Substitutions in a minibinder against a Zostera marina dirigent protein

The target is a dirigent protein from Zostera marina: MDPMVKFFSVTILLILSISSTTTISFCSAFERKSALKGVGKSTRKLLQPVEAHFQFYWHESFSGPDASSIIIAGANSTDSGDKEFGTTYAFDNPLTVDPIPPNSTSDVIGNMQGFYVLTAKEKVALAVTLNLVLKDPVFKDSILSFQGRVDTDSKMREVPIVGGTGVFRGATGYYVSQEVFSFPHSNIILFDIYACIYSHQKLTQFM

The starting binder is: MRRALSAEEKGKIYDEIVELAKEPQTPEVAEKRKRKLRELFPDGPPDALDAVAETLSRAVENGDEERVEAILEFIRRNL

Here is the predicted structure of the unmutated complex.
């Protein structure tokens, strides 16, 4: 199969959850000034979002030469029993369509990059910053960004979109995630991202 | 809460999954793979476990022996 056809097929499946605009939407239209303001008159447009759903598996590995998540600062102010408070990880975790770790780079559809800090003293809860980097040509020059709190005792974890660049400029929404497998040196997490995309002009050009 | 499986019990179920991976793809075999994977990971999320089993079944159907071996090794590491 042509690599380009295979790549588009995976991306189309991820985007095909975009619903018709005839239903009740979780996205709001909002007013923003036109890029034509310099033509002598400001034009206000009501931007209609494209509702997008992305689903993929995050693969985090903590050990070995190919570790995708590493400690960059440690907790050092607690009793020996609470060693995790303040621990900080930097990560570059690969993403796949299937819940199996990638065999090769062709299985990877993108990466989640960022950091998290263990910020609760009495439980394992994280302050997280994540940037979604996708390989698909429609999104490869665009970043979707998240900031929030993850309680690792929760089966369902929600983190808001704080914005994005390129196609994702002005994006809103959130992801929910759930731990699929947890191992001593790795984990696999299912992500569901529900995004409101307001720069759909660029999406339409490539779809 | 379900009773924890012993290492021996996990090994037996894993061996059954290995044997099921050798069988040709049919709807009946695909359902057996799902059932055995759920039995092996009783506390795991059912939808994700089903997705693993479906990935295995697609690899078998496609004759992708390297992918089959990778999936079985992934399952084994997580016993």

All structures and binding effects described here are computed predictions, not laboratory measurements.

Problem: Does the binder substitution F74L lose or gain affinity relative to the starting design?

Solution: It gains predicted affinity and becomes the working design. On helix 4, leucine keeps phenylalanine's contacts with target I100, P101, F181, F183 and I188, while neighboring contacts shift. This hydrophobic patch may accommodate a smaller side chain more easily.

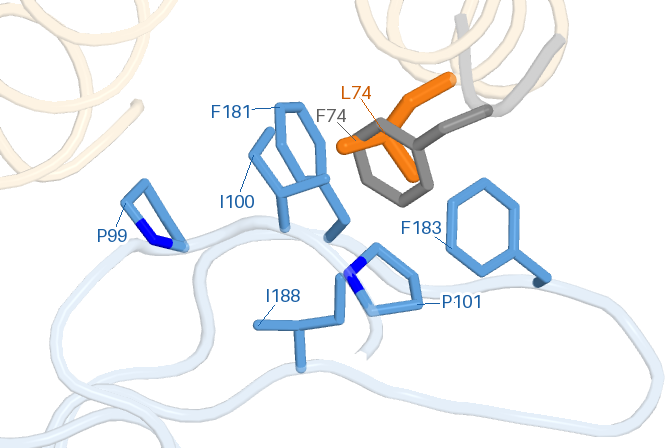
F74L, with the old side chain gray, the new one orange, and target residues including I100, F181 and F183 blue. These views use one predicted model apiece and draw its polar contacts as dashes; the description keeps to bonds found in a majority of the models.

Problem: Would L74V hurt how the working design sticks to the target?

Solution: No, it is predicted to help, and it is kept. Valine reaches only target F181, but binder D43 gains a backbone hydrogen bond to target K155, and binder A48 meets target L190. Less bulk at 74 may let the binder settle better.

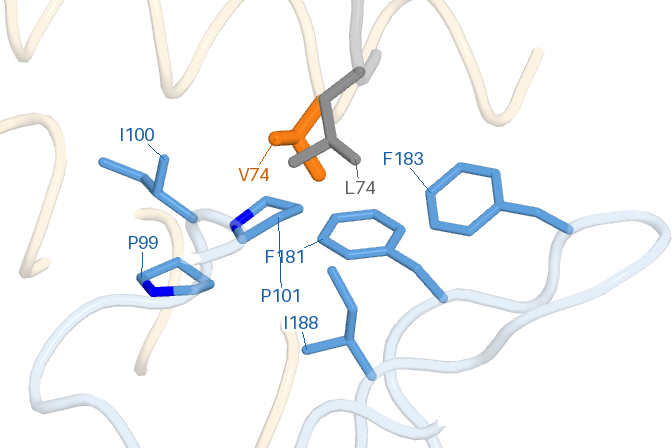
L74V among target I100, P101, F181, F183 and I188.

Problem: Is V52L worth synthesizing if the goal is tighter binding?

Solution: No, it is expected to bind worse, so V52 stays. Either side chain on helix 3 rests against target P99 and F181, but with leucine, binder A48 loses target L190. The extra bulk finds no new partner and may displace the helix.

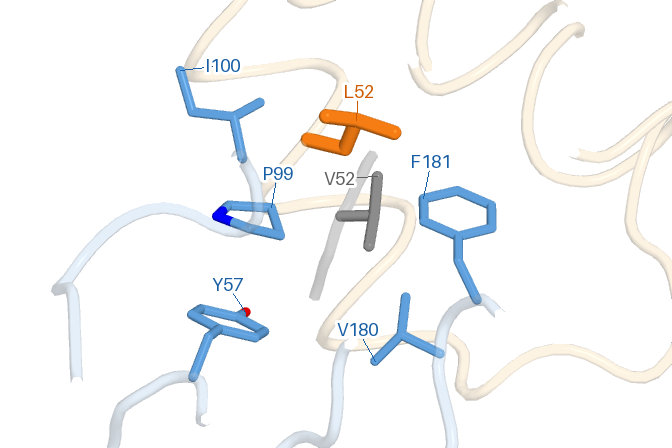
V52L beside target P99, I100 and F181.

Problem: Is A70Y+I75L worth pursuing for binding?

Solution: Not for binding, which is predicted to be about unchanged, and neither is kept. On helix 4, tyrosine extends beyond target I100 to P101 and N103, hydrogen bonding to the P101 backbone, while leucine firms up a marginal contact with target F181. Losses elsewhere, including binder R67's salt bridge to target D98, may cancel these gains.

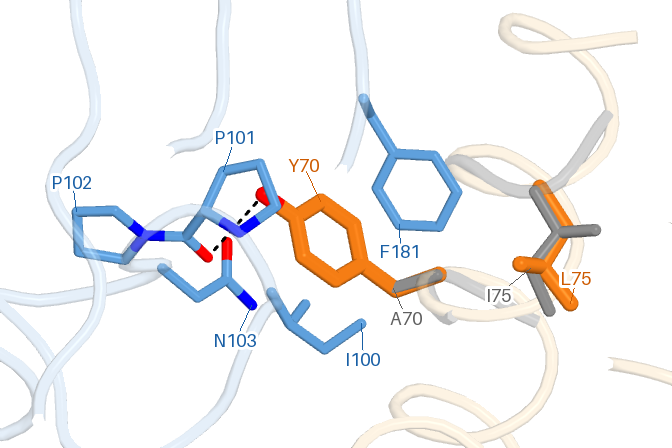
A70Y+I75L near target I100, P101, N103 and F181, with the old binder superimposed on the new pose.

Problem: Does I71T+N78A lose or gain affinity relative to the working design?

Solution: It gains predicted affinity, and both are carried forward. On helix 4, threonine still touches target I100, and alanine still touches target F181 and F183, though asparagine's hydrogen bond to the target S182 backbone disappears. Binder L49 and A51 regain target F181 and P99, respectively. Smaller side chains may allow a closer fit, but neither substitution can be credited alone.

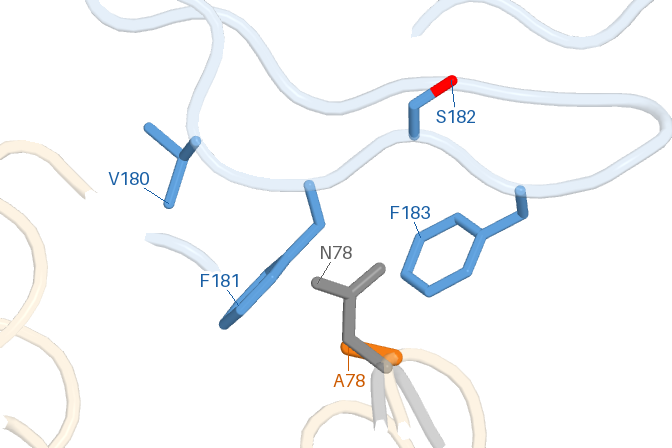
N78A beside target F181, S182 and F183.

Problem: Would T55A hurt how this binder sticks to the target?

Solution: Yes, it is predicted to hurt, so T55 stays. This helix 3 threonine spans target D98 and I100, whereas alanine reaches only D98. Losing that hold on the target loop is the likely cost.

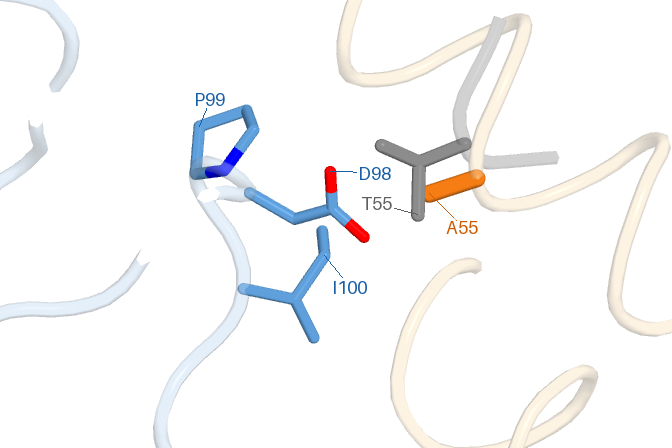
T55A facing target D98, P99 and I100.

Problem: Is D47E worth synthesizing for tighter binding?

Solution: Yes, modelled binding improves, and E47 joins the working design. Both acids on helix 3 lie near the negative charge of target D192, but the longer glutamate also hydrogen bonds to target Q55. That bond may help offset the repulsion.

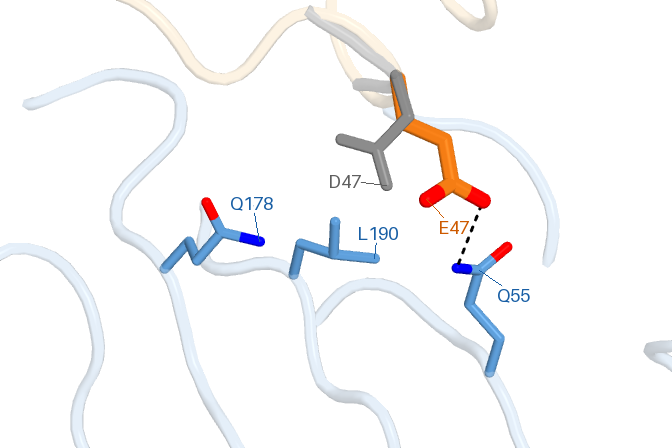
D47E near target Q55, Q178 and L190.

Problem: Is V74L worth pursuing in the present working design?

Solution: No, it is predicted to bind far worse, and V74 stays. Valine now touches target I100, P101 and F181, while leucine gives up P101 and adds P99, F183 and I188. Broader contact apparently comes with crowding, consistent with the earlier comparison of these side chains.

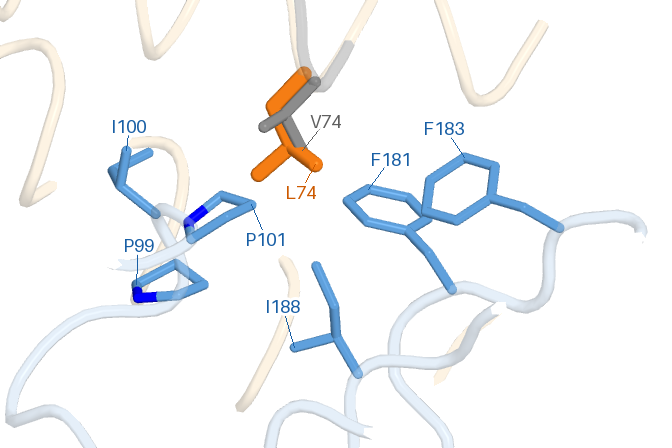
V74L among target P99, I100, F181, F183 and I188.

Problem: Does E47D+L49S lose or gain affinity relative to the working design?

Solution: It loses predicted affinity and is dropped. On helix 3, aspartate gives up the bond to target Q55 and only grazes target Y57 and L190, while serine loses leucine's hydrophobic contact with target F181. The earlier D47E result suggests that aspartate contributes to the loss, but serine's share is unknown.

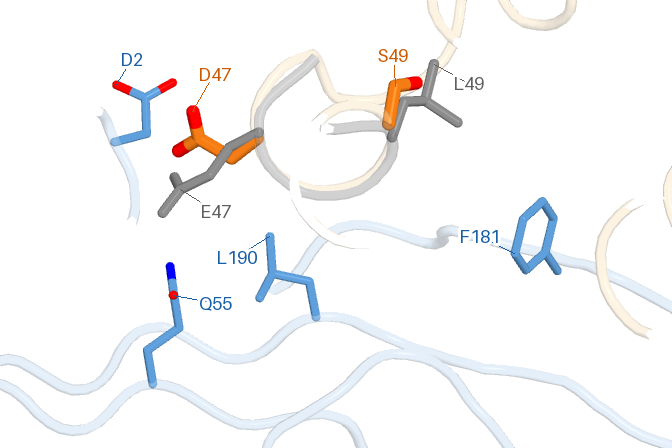
E47D+L49S with target Q55, F181 and L190.

Problem: Would R77V hurt the binder's hold on the target?

Solution: Yes, it is predicted to hurt badly, so R77 stays. This helix 4 arginine lies against target F183 and hydrogen bonds to target S186, whereas valine keeps only F183. Binder T55, E66 and R67 also lose contacts with target D98, N103 and I100, suggesting that the long, polar-tipped side chain helps position the whole binder.

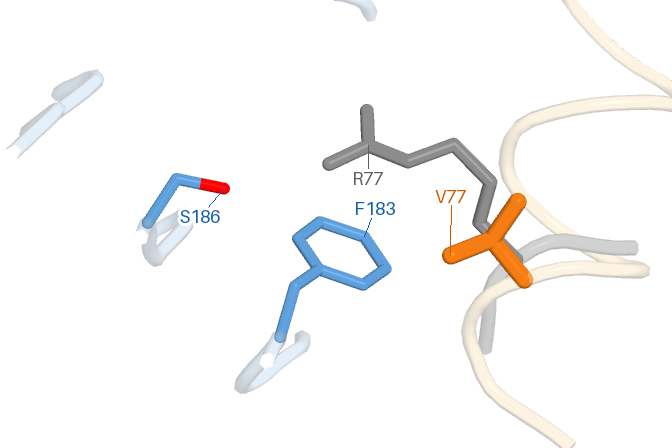
R77V beside target F183 and S186.

Problem: Is E66S worth synthesizing if tighter binding is the goal?

Solution: Probably not, since computed binding looks unchanged, and E66 stays. Serine on helix 4 loses glutamate's hydrogen bond to target N103 and finds no lasting partner. That bond seems to be worth little, perhaps because water competes for it.

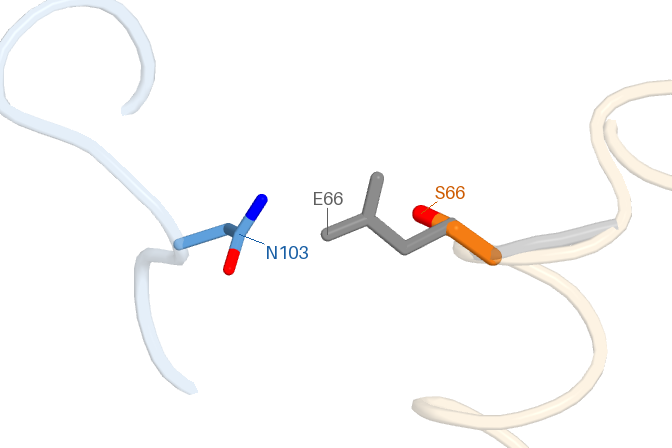
E66S near target N103.

Problem: Is R33I+R67K worth pursuing for binding?

Solution: No, predicted binding is about the same, and the pair is set aside. Position 33 on helix 2 does not engage the target in either form. On helix 4, lysine preserves the salt bridge to target D98 but loses arginine's contact with target I100, so either positive residue may serve.

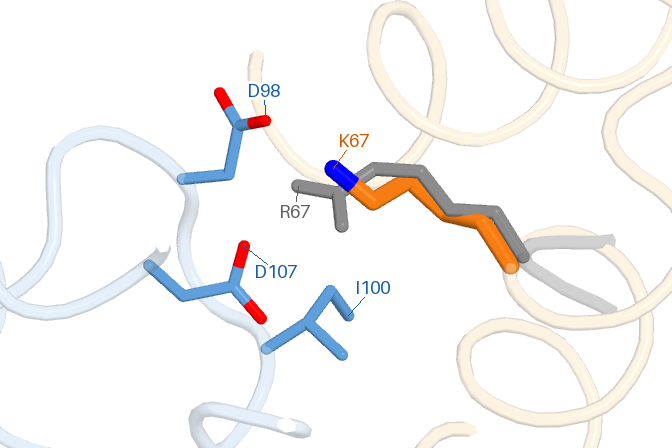
R67K with target D98, I100 and D107.

Problem: Does E47T lose or gain affinity relative to the working design?

Solution: Neither gain nor loss is predicted, and E47 stays. Threonine trades the hydrogen bond to target Q55 for contact with target L190 and removes the like charge near target D192. These effects plausibly balance.

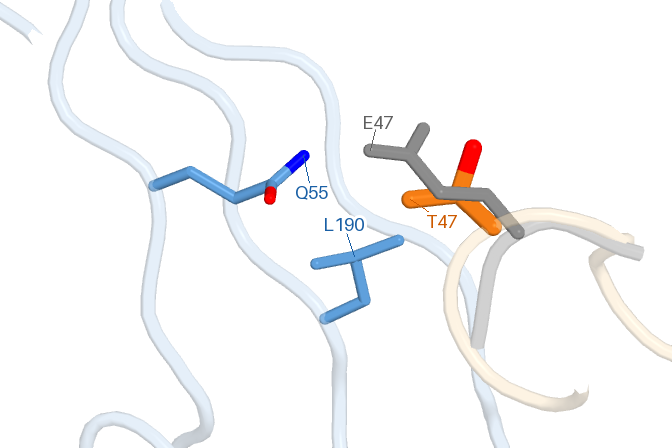
E47T beside target Q55 and L190.

Problem: Would A78Y hurt how this binder sticks?

Solution: Yes, a large loss is predicted, so A78 stays. Tyrosine touches the same target F181 and F183, but the binder loop carrying F41 and P45 loses contacts with target F181, Q178 and V180. The ring may wedge this side of the interface apart, outweighing new polar contacts with target D98 and D107.

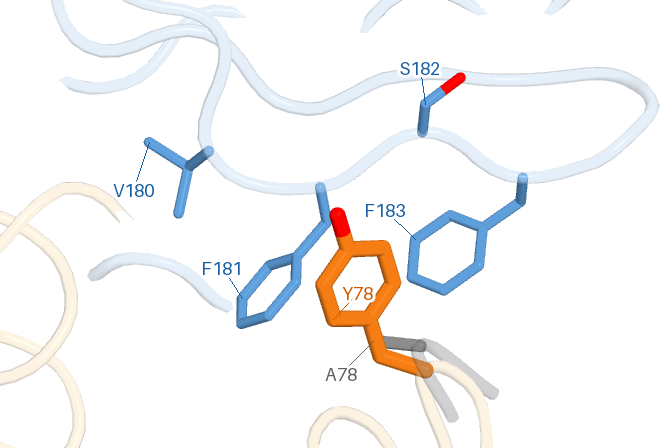
A78Y against target V180, F181, S182 and F183.

Problem: Is A51L worth synthesizing for tighter binding?

Solution: Probably not, as modelled binding is much the same, and A51 stays. Leucine on helix 3 meets target L190 instead of P99. Binder T55 and D43 gain hydrogen bonds, but binder E47 loses its bond and contacts with target V180 fall away, apparently an even trade.

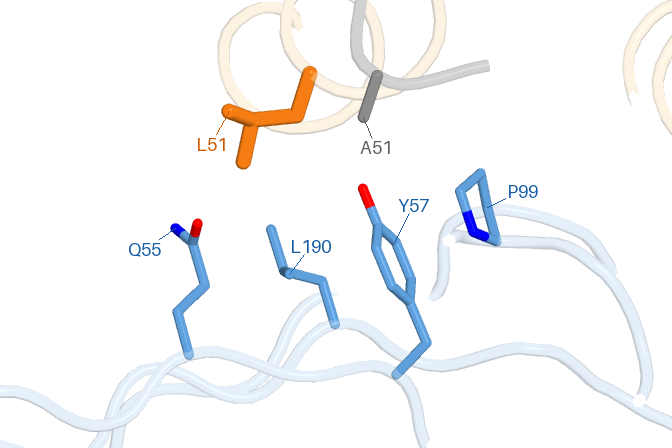
A51L among target Q55, Y57, P99 and L190.

Problem: Is R3K+G44T worth pursuing?

Solution: Not for binding, which is expected to stay about level, and neither loop substitution is kept. Position 3 has no stable target partner before or after. Threonine meets target V180 while binder P45 loses it and binder V52 and R67 also shed contacts, suggesting a rearrangement without net benefit.

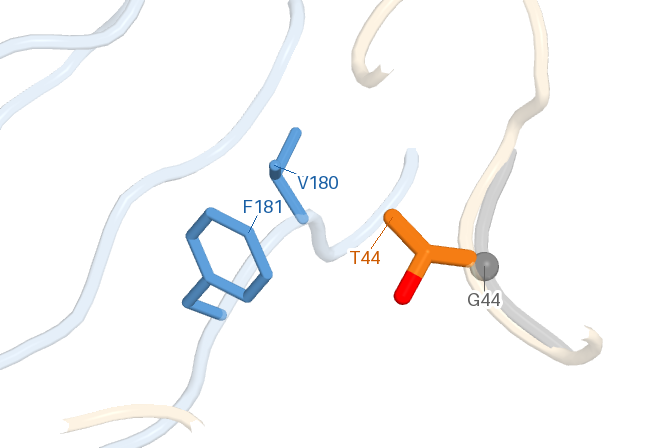
G44T near target V180 and F181.

The best design overall carries D47E+I71T+F74V+N78A. It is predicted to bind far better than the start, and its interface is modelled with confidence: MRRALSAEEKGKIYDEIVELAKEPQTPEVAEKRKRKLRELFPDGPPEALDAVAETLSRAVENGDEERVEATLEVIRRAL

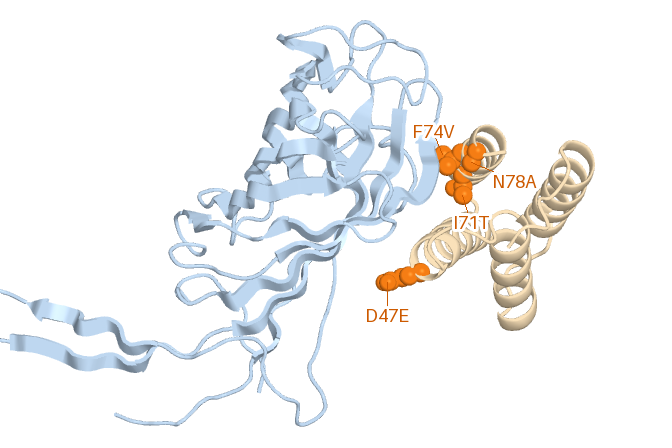
The final complex, with the target pale blue, the binder pale orange and the side chains that differ from the start as orange spheres.

The predictions favor a binder whose helices 3 and 4 span the target's D98 to P101 loop and its V180 to F183 strand. Compact side chains suit the center: binder V52 and V74 against target F181, T55 and T71 against target I100, and A78 against target F181 and F183, although the benefit of T71 and A78 is seen only jointly. Binder F41, P45, A48 and L49 add nonpolar contact along the strand.

Around this center, the predictions favor arginine at binder 77 to reach target F183 and S186, and glutamate or threonine rather than aspartate at binder 47. Positive residues at binder 58 and 67 pair with target D98. The predictions disfavor leucine at binder 52 or 74, tyrosine at 78, and shortening T55 to alanine or R77 to valine. Added bulk at the center tends to lower predicted binding, even when it touches more of the target.